# Designing a Minibinder against the Helical Face of a *Toxocara canis* KH Domain

## The chemical problem

The target is a KH domain-containing protein from *Toxocara canis*; KH domains are best known for binding single-stranded nucleic acids. The site is mostly helical and chemically mixed. I25, L28 and M64 offer greasy surface, K20 and K67 carry positive charge, and E24 and D71 carry negative charge. A binder must cover the first group without stranding the others. Every structure and binding outcome described here is the output of a prediction model, not a laboratory measurement.

Target sequence: MSCTQVPDAIVGAVLGPKAKTLAEIQHLSGCKVEVHKRGAIAGQGNRLISLTGEADCIRNGRLMIEKVINDEQARRNQQAHHTRGSFL

The starting point is an 86-residue minibinder that meets the site with helix 1, helix 4 and the loop before helix 4.

Starting binder sequence: MNMLAVFKQAAGKLLRLARNEKSPRRRRMLFQRAQAVLDEGARVVRSGRRISERSIDRFLRKAARDYPVLYSLMREPFRRELRRAQ

Computed backbone of the complex, before any changes:
Amino acid sequence: MSCTQVPDAIVGAVLGPKAKTLAEIQHLSGCKVEVHKRGAIAGQGNRLISLTGEADCIRNGRLMIEKVINDEQARRNQQAHHTRGSFL
Amino acid sequence: MNMLAVFKQAAGKLLRLARNEKSPRRRRMLFQRAQAVLDEGARVVRSGRRISERSIDRFLRKAARDYPVLYSLMREPFRRELRRAQ
């Protein structure tokens, strides 16, 4: 099993609508992926994500999650950059 | 890596989704998309012509419709190979 943390503000991108993106990550990677409830650790602005399976499957799952997060961050940065130019 | 290998890799991702799909109808659809990707790869290689990034992206959006993670994973190897081939 492997664990990682994702900012709570962005974890929705990993889940996707009706958790469809999470299911896609599981099917493509071959490992089980769980987004855990907020807790003492996660209450510090992060959500815990656990990956369970063989090492190669976990590695692929982590790469897919990272790519989803990076794509969402890039999208938000473009929106922030566009908005900032409007209020100088 | 060559363009045919990139198409085969893309079809392989569709087949992985199909193997894990419980719905027989969705599984058949994913198999059909994988075949379409392989057919497109054979067509592109047989033609000997360079294919544009826009044409590849349009094809991938159709092949990975409703599967955003799949689309993201398929797109990058094609972009890399198109840059190398230029």

In helix 1, the side chains of binder residues R16 and N20 hydrogen-bond to the backbone of target residues L28 and H27, while L17 packs on both. In helix 4, the backbones of V69 and L70 hydrogen-bond to target E24, S72 reaches K67 and D71, and L73 covers M64. Each variant below is compared with the parent, the best design so far.

## Y to H at position 67

Y67 sits in the loop before helix 4, where its ring packs on target E24. Under Y to H, the predicted affinity of this binder moves downward, by a plain margin. The model does not place H67 with confidence, so its contacts are unknown. The smaller histidine ring may cover E24 less well. The parent is kept.

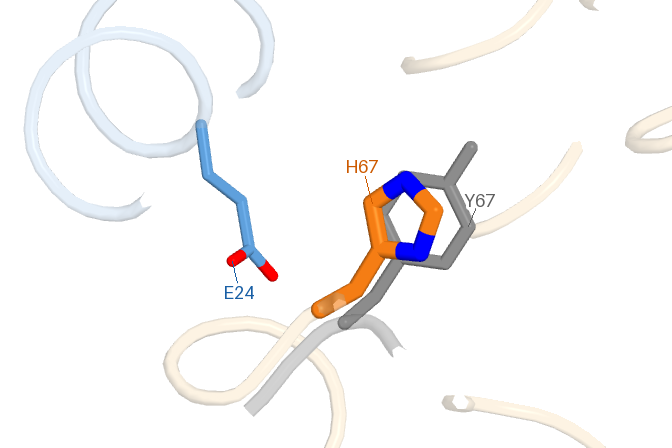
Y to H at position 67 near target residue E24, with the old side chain gray, the new one orange and the target blue. Throughout, dashed lines are the polar contacts of just the one model drawn; the discussion ignores those that don't recur across predictions.

## D to G at position 66

D66, in the same loop, has no steady contact with the target. Applied to the parent, D to G is predicted to be roughly binding-neutral. G66 makes no steady contact either, so removing this side chain probably costs little at the interface. The parent is unchanged.

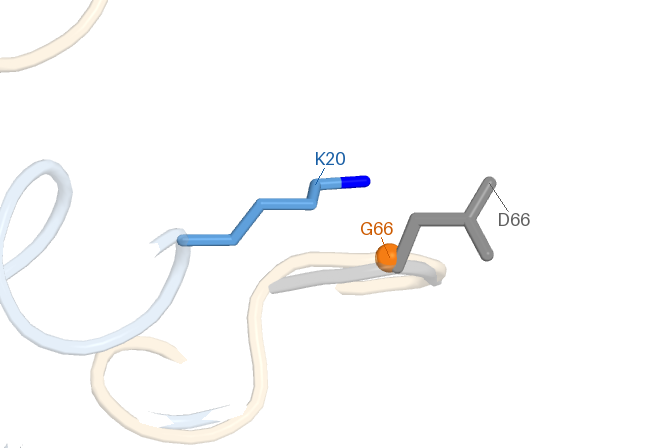
D to G at position 66, with target residue K20 drawn.

## L to F at position 17, P to I at position 68, L to R at position 70

L17 packs on target H27 and L28. P68, at the start of helix 4, only grazes T21 and E24. L70 packs on L28 and hydrogen-bonds to E24 through its backbone. For binding to the target, this combination is predicted to be very harmful. None of the three new residues is placed reliably. Putting a charged arginine where leucine met L28 is a plausible contributor, but the mutations are not separated. The parent stays.

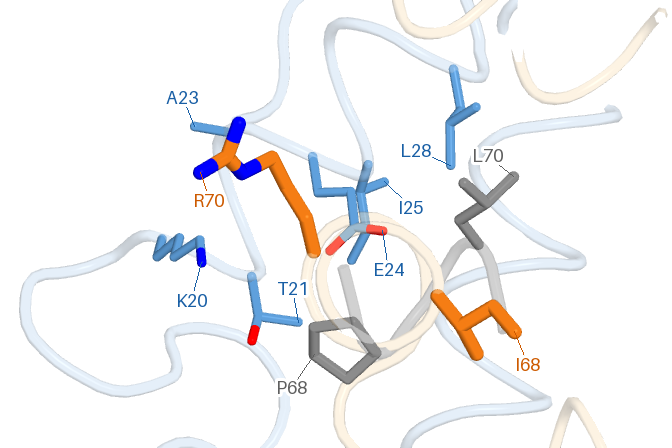
L to R at position 70 and P to I at position 68, laid onto the parent's pose near target residues E24, I25 and L28.

## V to T at position 69

V69 packs on target E24, I25 and L28, and its backbone hydrogen-bonds to E24. V to T appears to compromise predicted binding severely. The pose of T69 is uncertain. Threonine is close to valine in size, so the likelier problem is its polar hydroxyl in a greasy contact. The parent is kept.

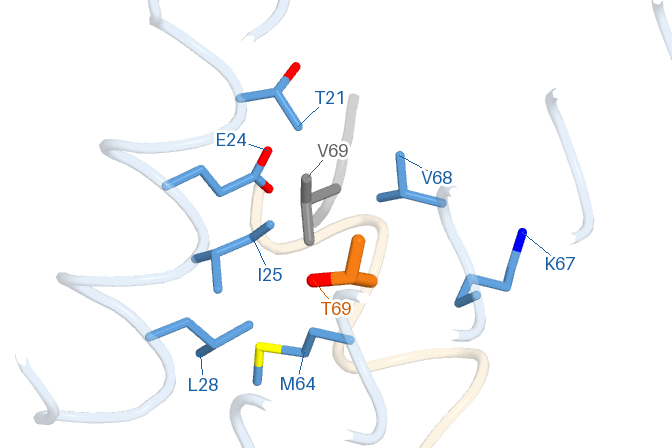
V to T at position 69, among target residues E24, I25, L28 and M64.

## L to Y at position 17

This mutation tests position 17 alone, where leucine packs on target H27 and L28. Predicted affinity, L to Y: a large decline from the parent. Y17 has no dependable placement. A bulky aromatic ring may simply not fit the space that leucine fills. The parent is unchanged.

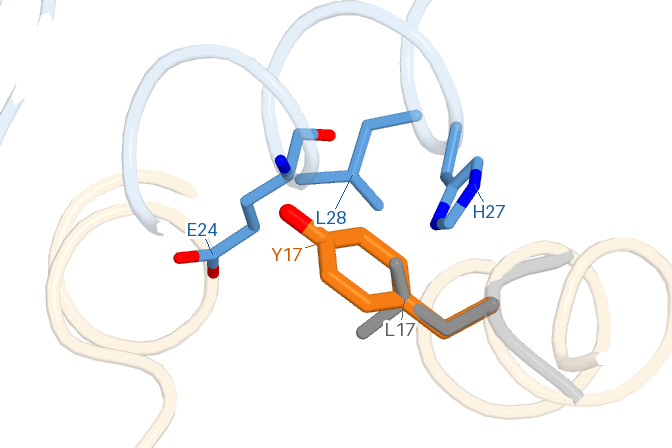
L to Y at position 17, laid onto the parent's pose near target residues H27 and L28.

## L to Q at position 70

L70 packs on target L28, and its backbone hydrogen-bonds to E24. All told, the L to Q variant is predicted to bind the target far more weakly. Q70 cannot be positioned with confidence. The polar side chain is probably a poor partner for L28. The parent stays.

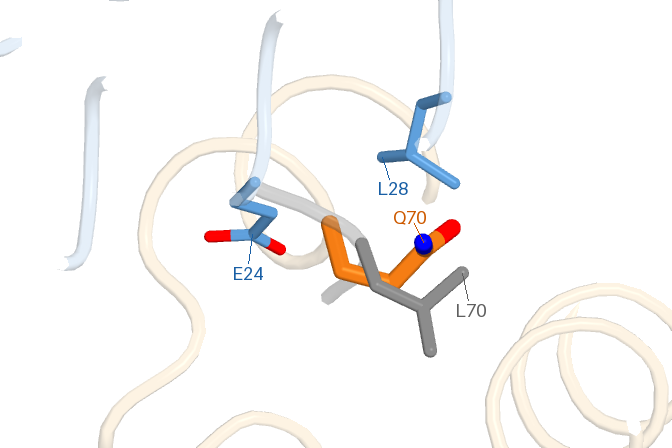
L to Q at position 70, with target residues E24 and L28.

## V to R at position 69

The valine here still packs on target E24, I25 and L28. Under V to R, the predicted affinity moves sharply downward. The model gives no trustworthy position for R69. A long, charged side chain likely suits I25 and L28 badly, even with the acidic E24 nearby. The parent is kept.

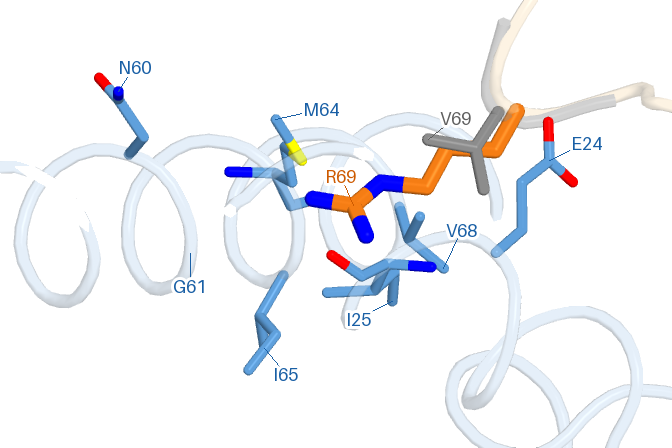
V to R at position 69, laid onto the parent's pose near target residues E24, I25 and M64.

## R to Y at position 16, V to H at position 69, S to H at position 72

R16 packs on target L28 and hydrogen-bonds to its backbone. V69 packs on E24, I25 and L28, and S72 hydrogen-bonds to K67 and D71. Applied to the parent, the three mutations together are predicted to disfavor binding strongly. All three new residues lack a settled pose. The set replaces both polar partners and a greasy one, so the loss cannot be assigned to any single position. The parent is unchanged.

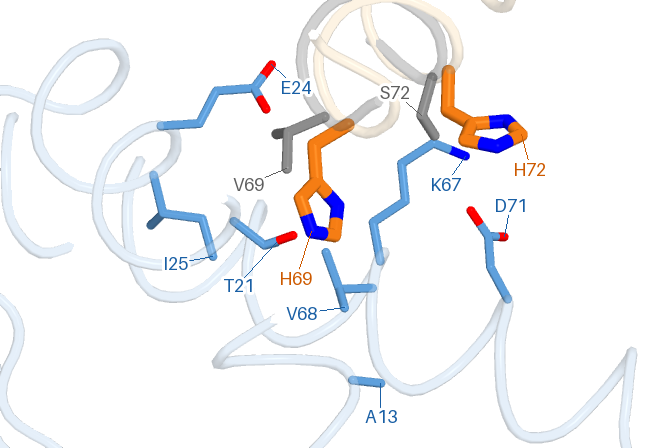
V to H at position 69 and S to H at position 72, laid onto the parent's pose near target residues E24, K67 and D71.

## D to E at position 66

D66 has no steady contact with the target, and glutamate keeps its charge while adding length. For binding to the target, D to E is predicted to be harmful, by a plain margin. E66 is not confidently placed, and the contacts do not explain the loss. The extra length may be awkward in this loop. The parent stays.

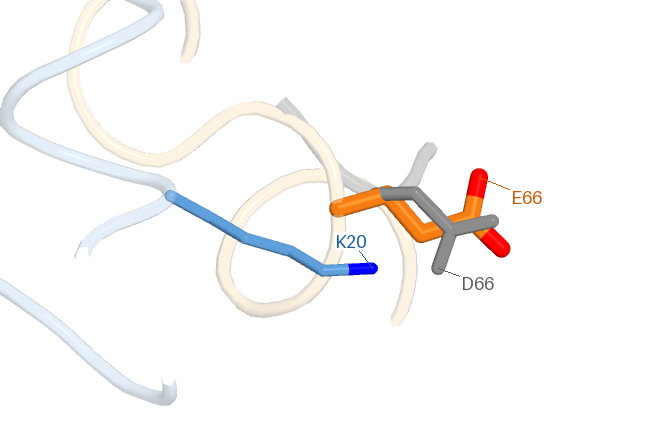
D to E at position 66, with target residue K20 drawn.

## P to A at position 77

P77 lies in helix 4 and does not steadily touch the target. P to A appears to boost predicted binding by a large margin. A77 makes no steady contact either, so any benefit must be indirect. Elsewhere, binder K13 now packs on target L28 and binder E76 forms a salt bridge with K67, while L70 no longer packs on L28. Alanine suits a helix better than proline, which may help helix 4 settle. This mutation is carried forward, and the variant becomes the parent.

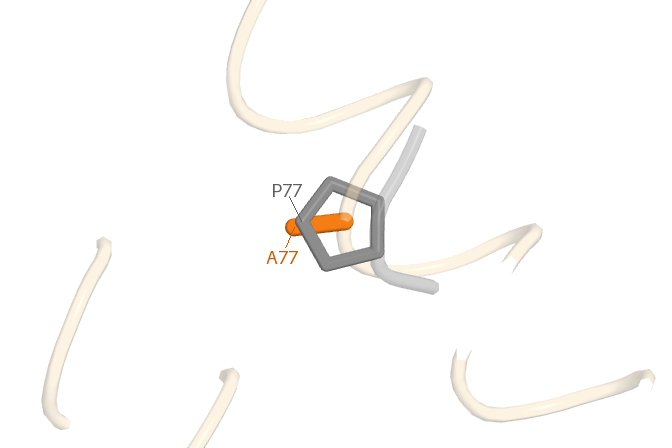
P to A at position 77, with no target residue close enough to be drawn.

## V to N at position 69, L to E at position 70, L to M at position 73

In the new parent, V69 packs on target E24, L28 and M64, L73 packs on M64, and the backbones of V69 and L70 hydrogen-bond to E24. Predicted affinity, all three mutations: a large decline from the parent. The replacements have no reliable poses. E70 brings negative charge close to the acidic E24, and N69 puts a polar group in a greasy contact; either could contribute. The parent is kept.

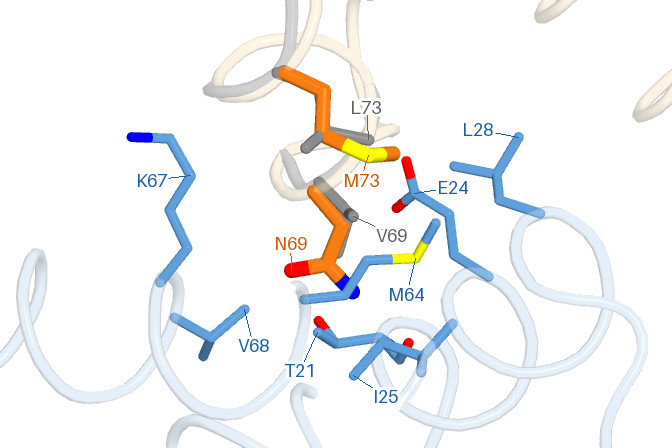
V to N at position 69 and L to M at position 73, laid onto the parent's pose near target residues E24, L28 and M64.

## V to I at position 69, L to M at position 73, E to A at position 76

V69 and L73 cover the greasy surface as before, and E76 forms the salt bridge with target K67. All told, this variant is predicted to bind the target far more weakly. Yet I69 keeps its backbone hydrogen bond and packs more widely, on T21, E24, I25, L28 and M64, and M73 packs on L28 and M64. What disappears is polar: the salt bridge at position 76 and the contacts of S72 with K67 and D71. Binder R26 also comes close to K20, a like charge. These changes may outweigh the added packing, though no one mutation can be blamed. The parent is unchanged.

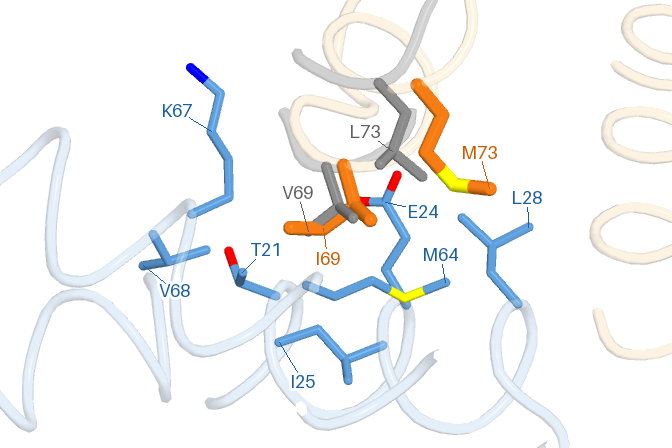
V to I at position 69 and L to M at position 73, among target residues E24, I25, L28 and M64.

## Y to H at position 67, P to K at position 68, E to D at position 76

Y67 packs on target E24, P68 only brushes T21 and E24, and E76 pairs with K67. Under these three mutations, the predicted affinity moves plainly upward. H67 packs on E24, the backbone of K68 hydrogen-bonds to E24, and D76 keeps the salt bridge with K67. The backbone of binder D66 also gains a hydrogen bond to K20. Proline has no backbone N–H, so replacing it probably makes the new bond at position 68 possible. Y to H was predicted to be unfavorable alone in the starting design, so its effect here may depend on its surroundings. All three mutations are carried forward into the new parent.

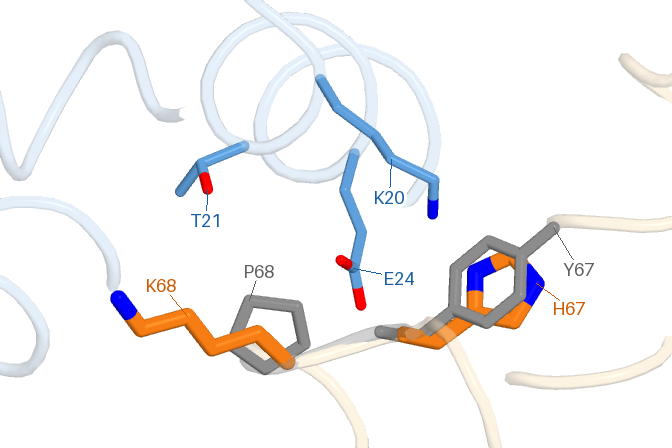
P to K at position 68 and Y to H at position 67, near target residues K20, T21 and E24.

## V to E at position 45

V45 is in helix 2, away from the target. Applied to the parent, V to E is predicted to be about binding-neutral. E45 makes no steady contact with the target. D66 exchanges its backbone hydrogen bond to K20 for a salt bridge with the same residue, which may be an even trade. The parent stays.

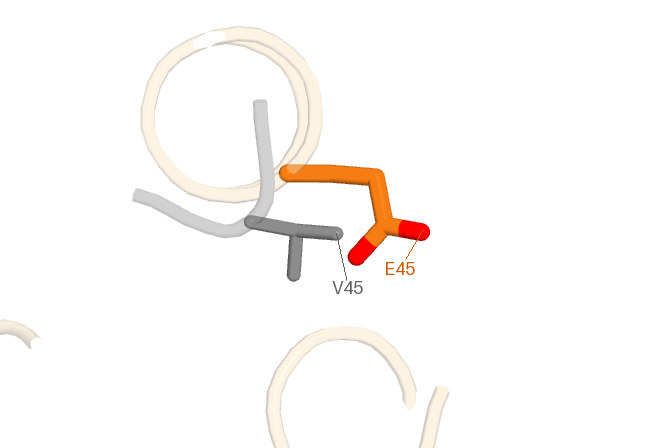
V to E at position 45, with no target residue close enough to be drawn.

## N to S at position 2, A to T at position 63, K to P at position 68

N2 and A63 have no steady contact with the target, whereas the backbone of K68 hydrogen-bonds to E24. For binding to the target, this combination is predicted to be very harmful. S2 and T63 remain without steady contacts, and P68 makes only marginal contact with T21 and E24. The backbone bonds of K68 to E24 and of D66 to K20 are both gone. Their loss fits the decline, but the other two mutations may also matter. The parent is kept.

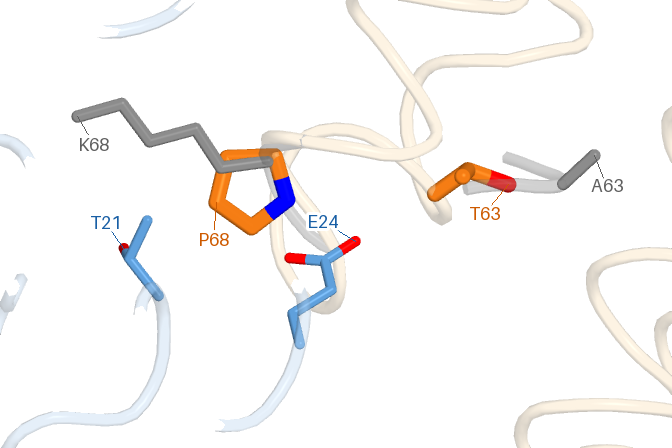
K to P at position 68 and A to T at position 63, near target residues T21 and E24.

## L to F at position 17, K to A at position 68, L to V at position 70

L17 packs on target L28, and the backbones of K68 and L70 hydrogen-bond to E24. The combination appears to compromise predicted binding severely. None of the new residues has a dependable pose. The larger aromatic ring at position 17 may again fit poorly, but its share cannot be isolated. The parent is unchanged.

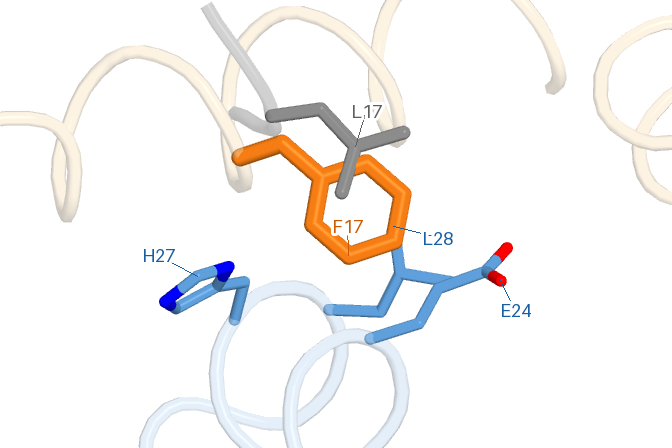
L to F at position 17, laid onto the parent's pose near target residues H27 and L28.

## The best design

The best predicted design differs from the starting binder by H67, K68, D76 and A77, and its predicted binding is far stronger.

Best binder sequence: MNMLAVFKQAAGKLLRLARNEKSPRRRRMLFQRAQAVLDEGARVVRSGRRISERSIDRFLRKAARDHKVLYSLMRDAFRRELRRAQ

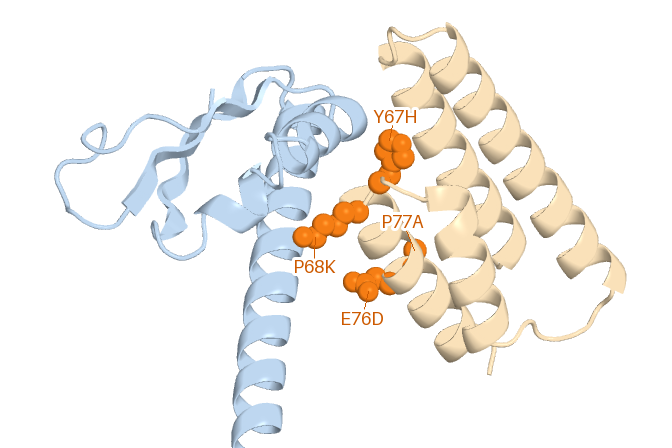
The whole complex, with the target pale blue, the binder pale orange and the side chains that differ from the start shown as orange spheres.

## What this target wants from a binder

The predictions favor a greasy core facing target L28 and M64. Position 69 carries much of it: valine is preferred, and threonine or arginine alone is predicted to be very costly. Isoleucine packs well but was tried only in an unfavorable combination, so it remains unresolved. At position 17, leucine is favored over tyrosine; phenylalanine appeared only in losing combinations. At position 70, leucine is favored over glutamine. L73 covers M64, and methionine there was never tested alone.

Around this core, the predictions favor polar groups matched to the target: R16 reaching the backbone of L28, S72 bonding to D71, and an acid at position 76 facing K67. At position 68, a residue other than proline allows a backbone hydrogen bond to E24, and lysine is the one found in the best design. Position 66 tolerated glycine in the starting design but not the longer glutamate.

Residues away from the interface also count, since P to A at position 77 gave a large predicted gain without touching the target. What the predictions advise against is polar or charged side chains at position 69, a bulky tyrosine at position 17, and proline at position 77.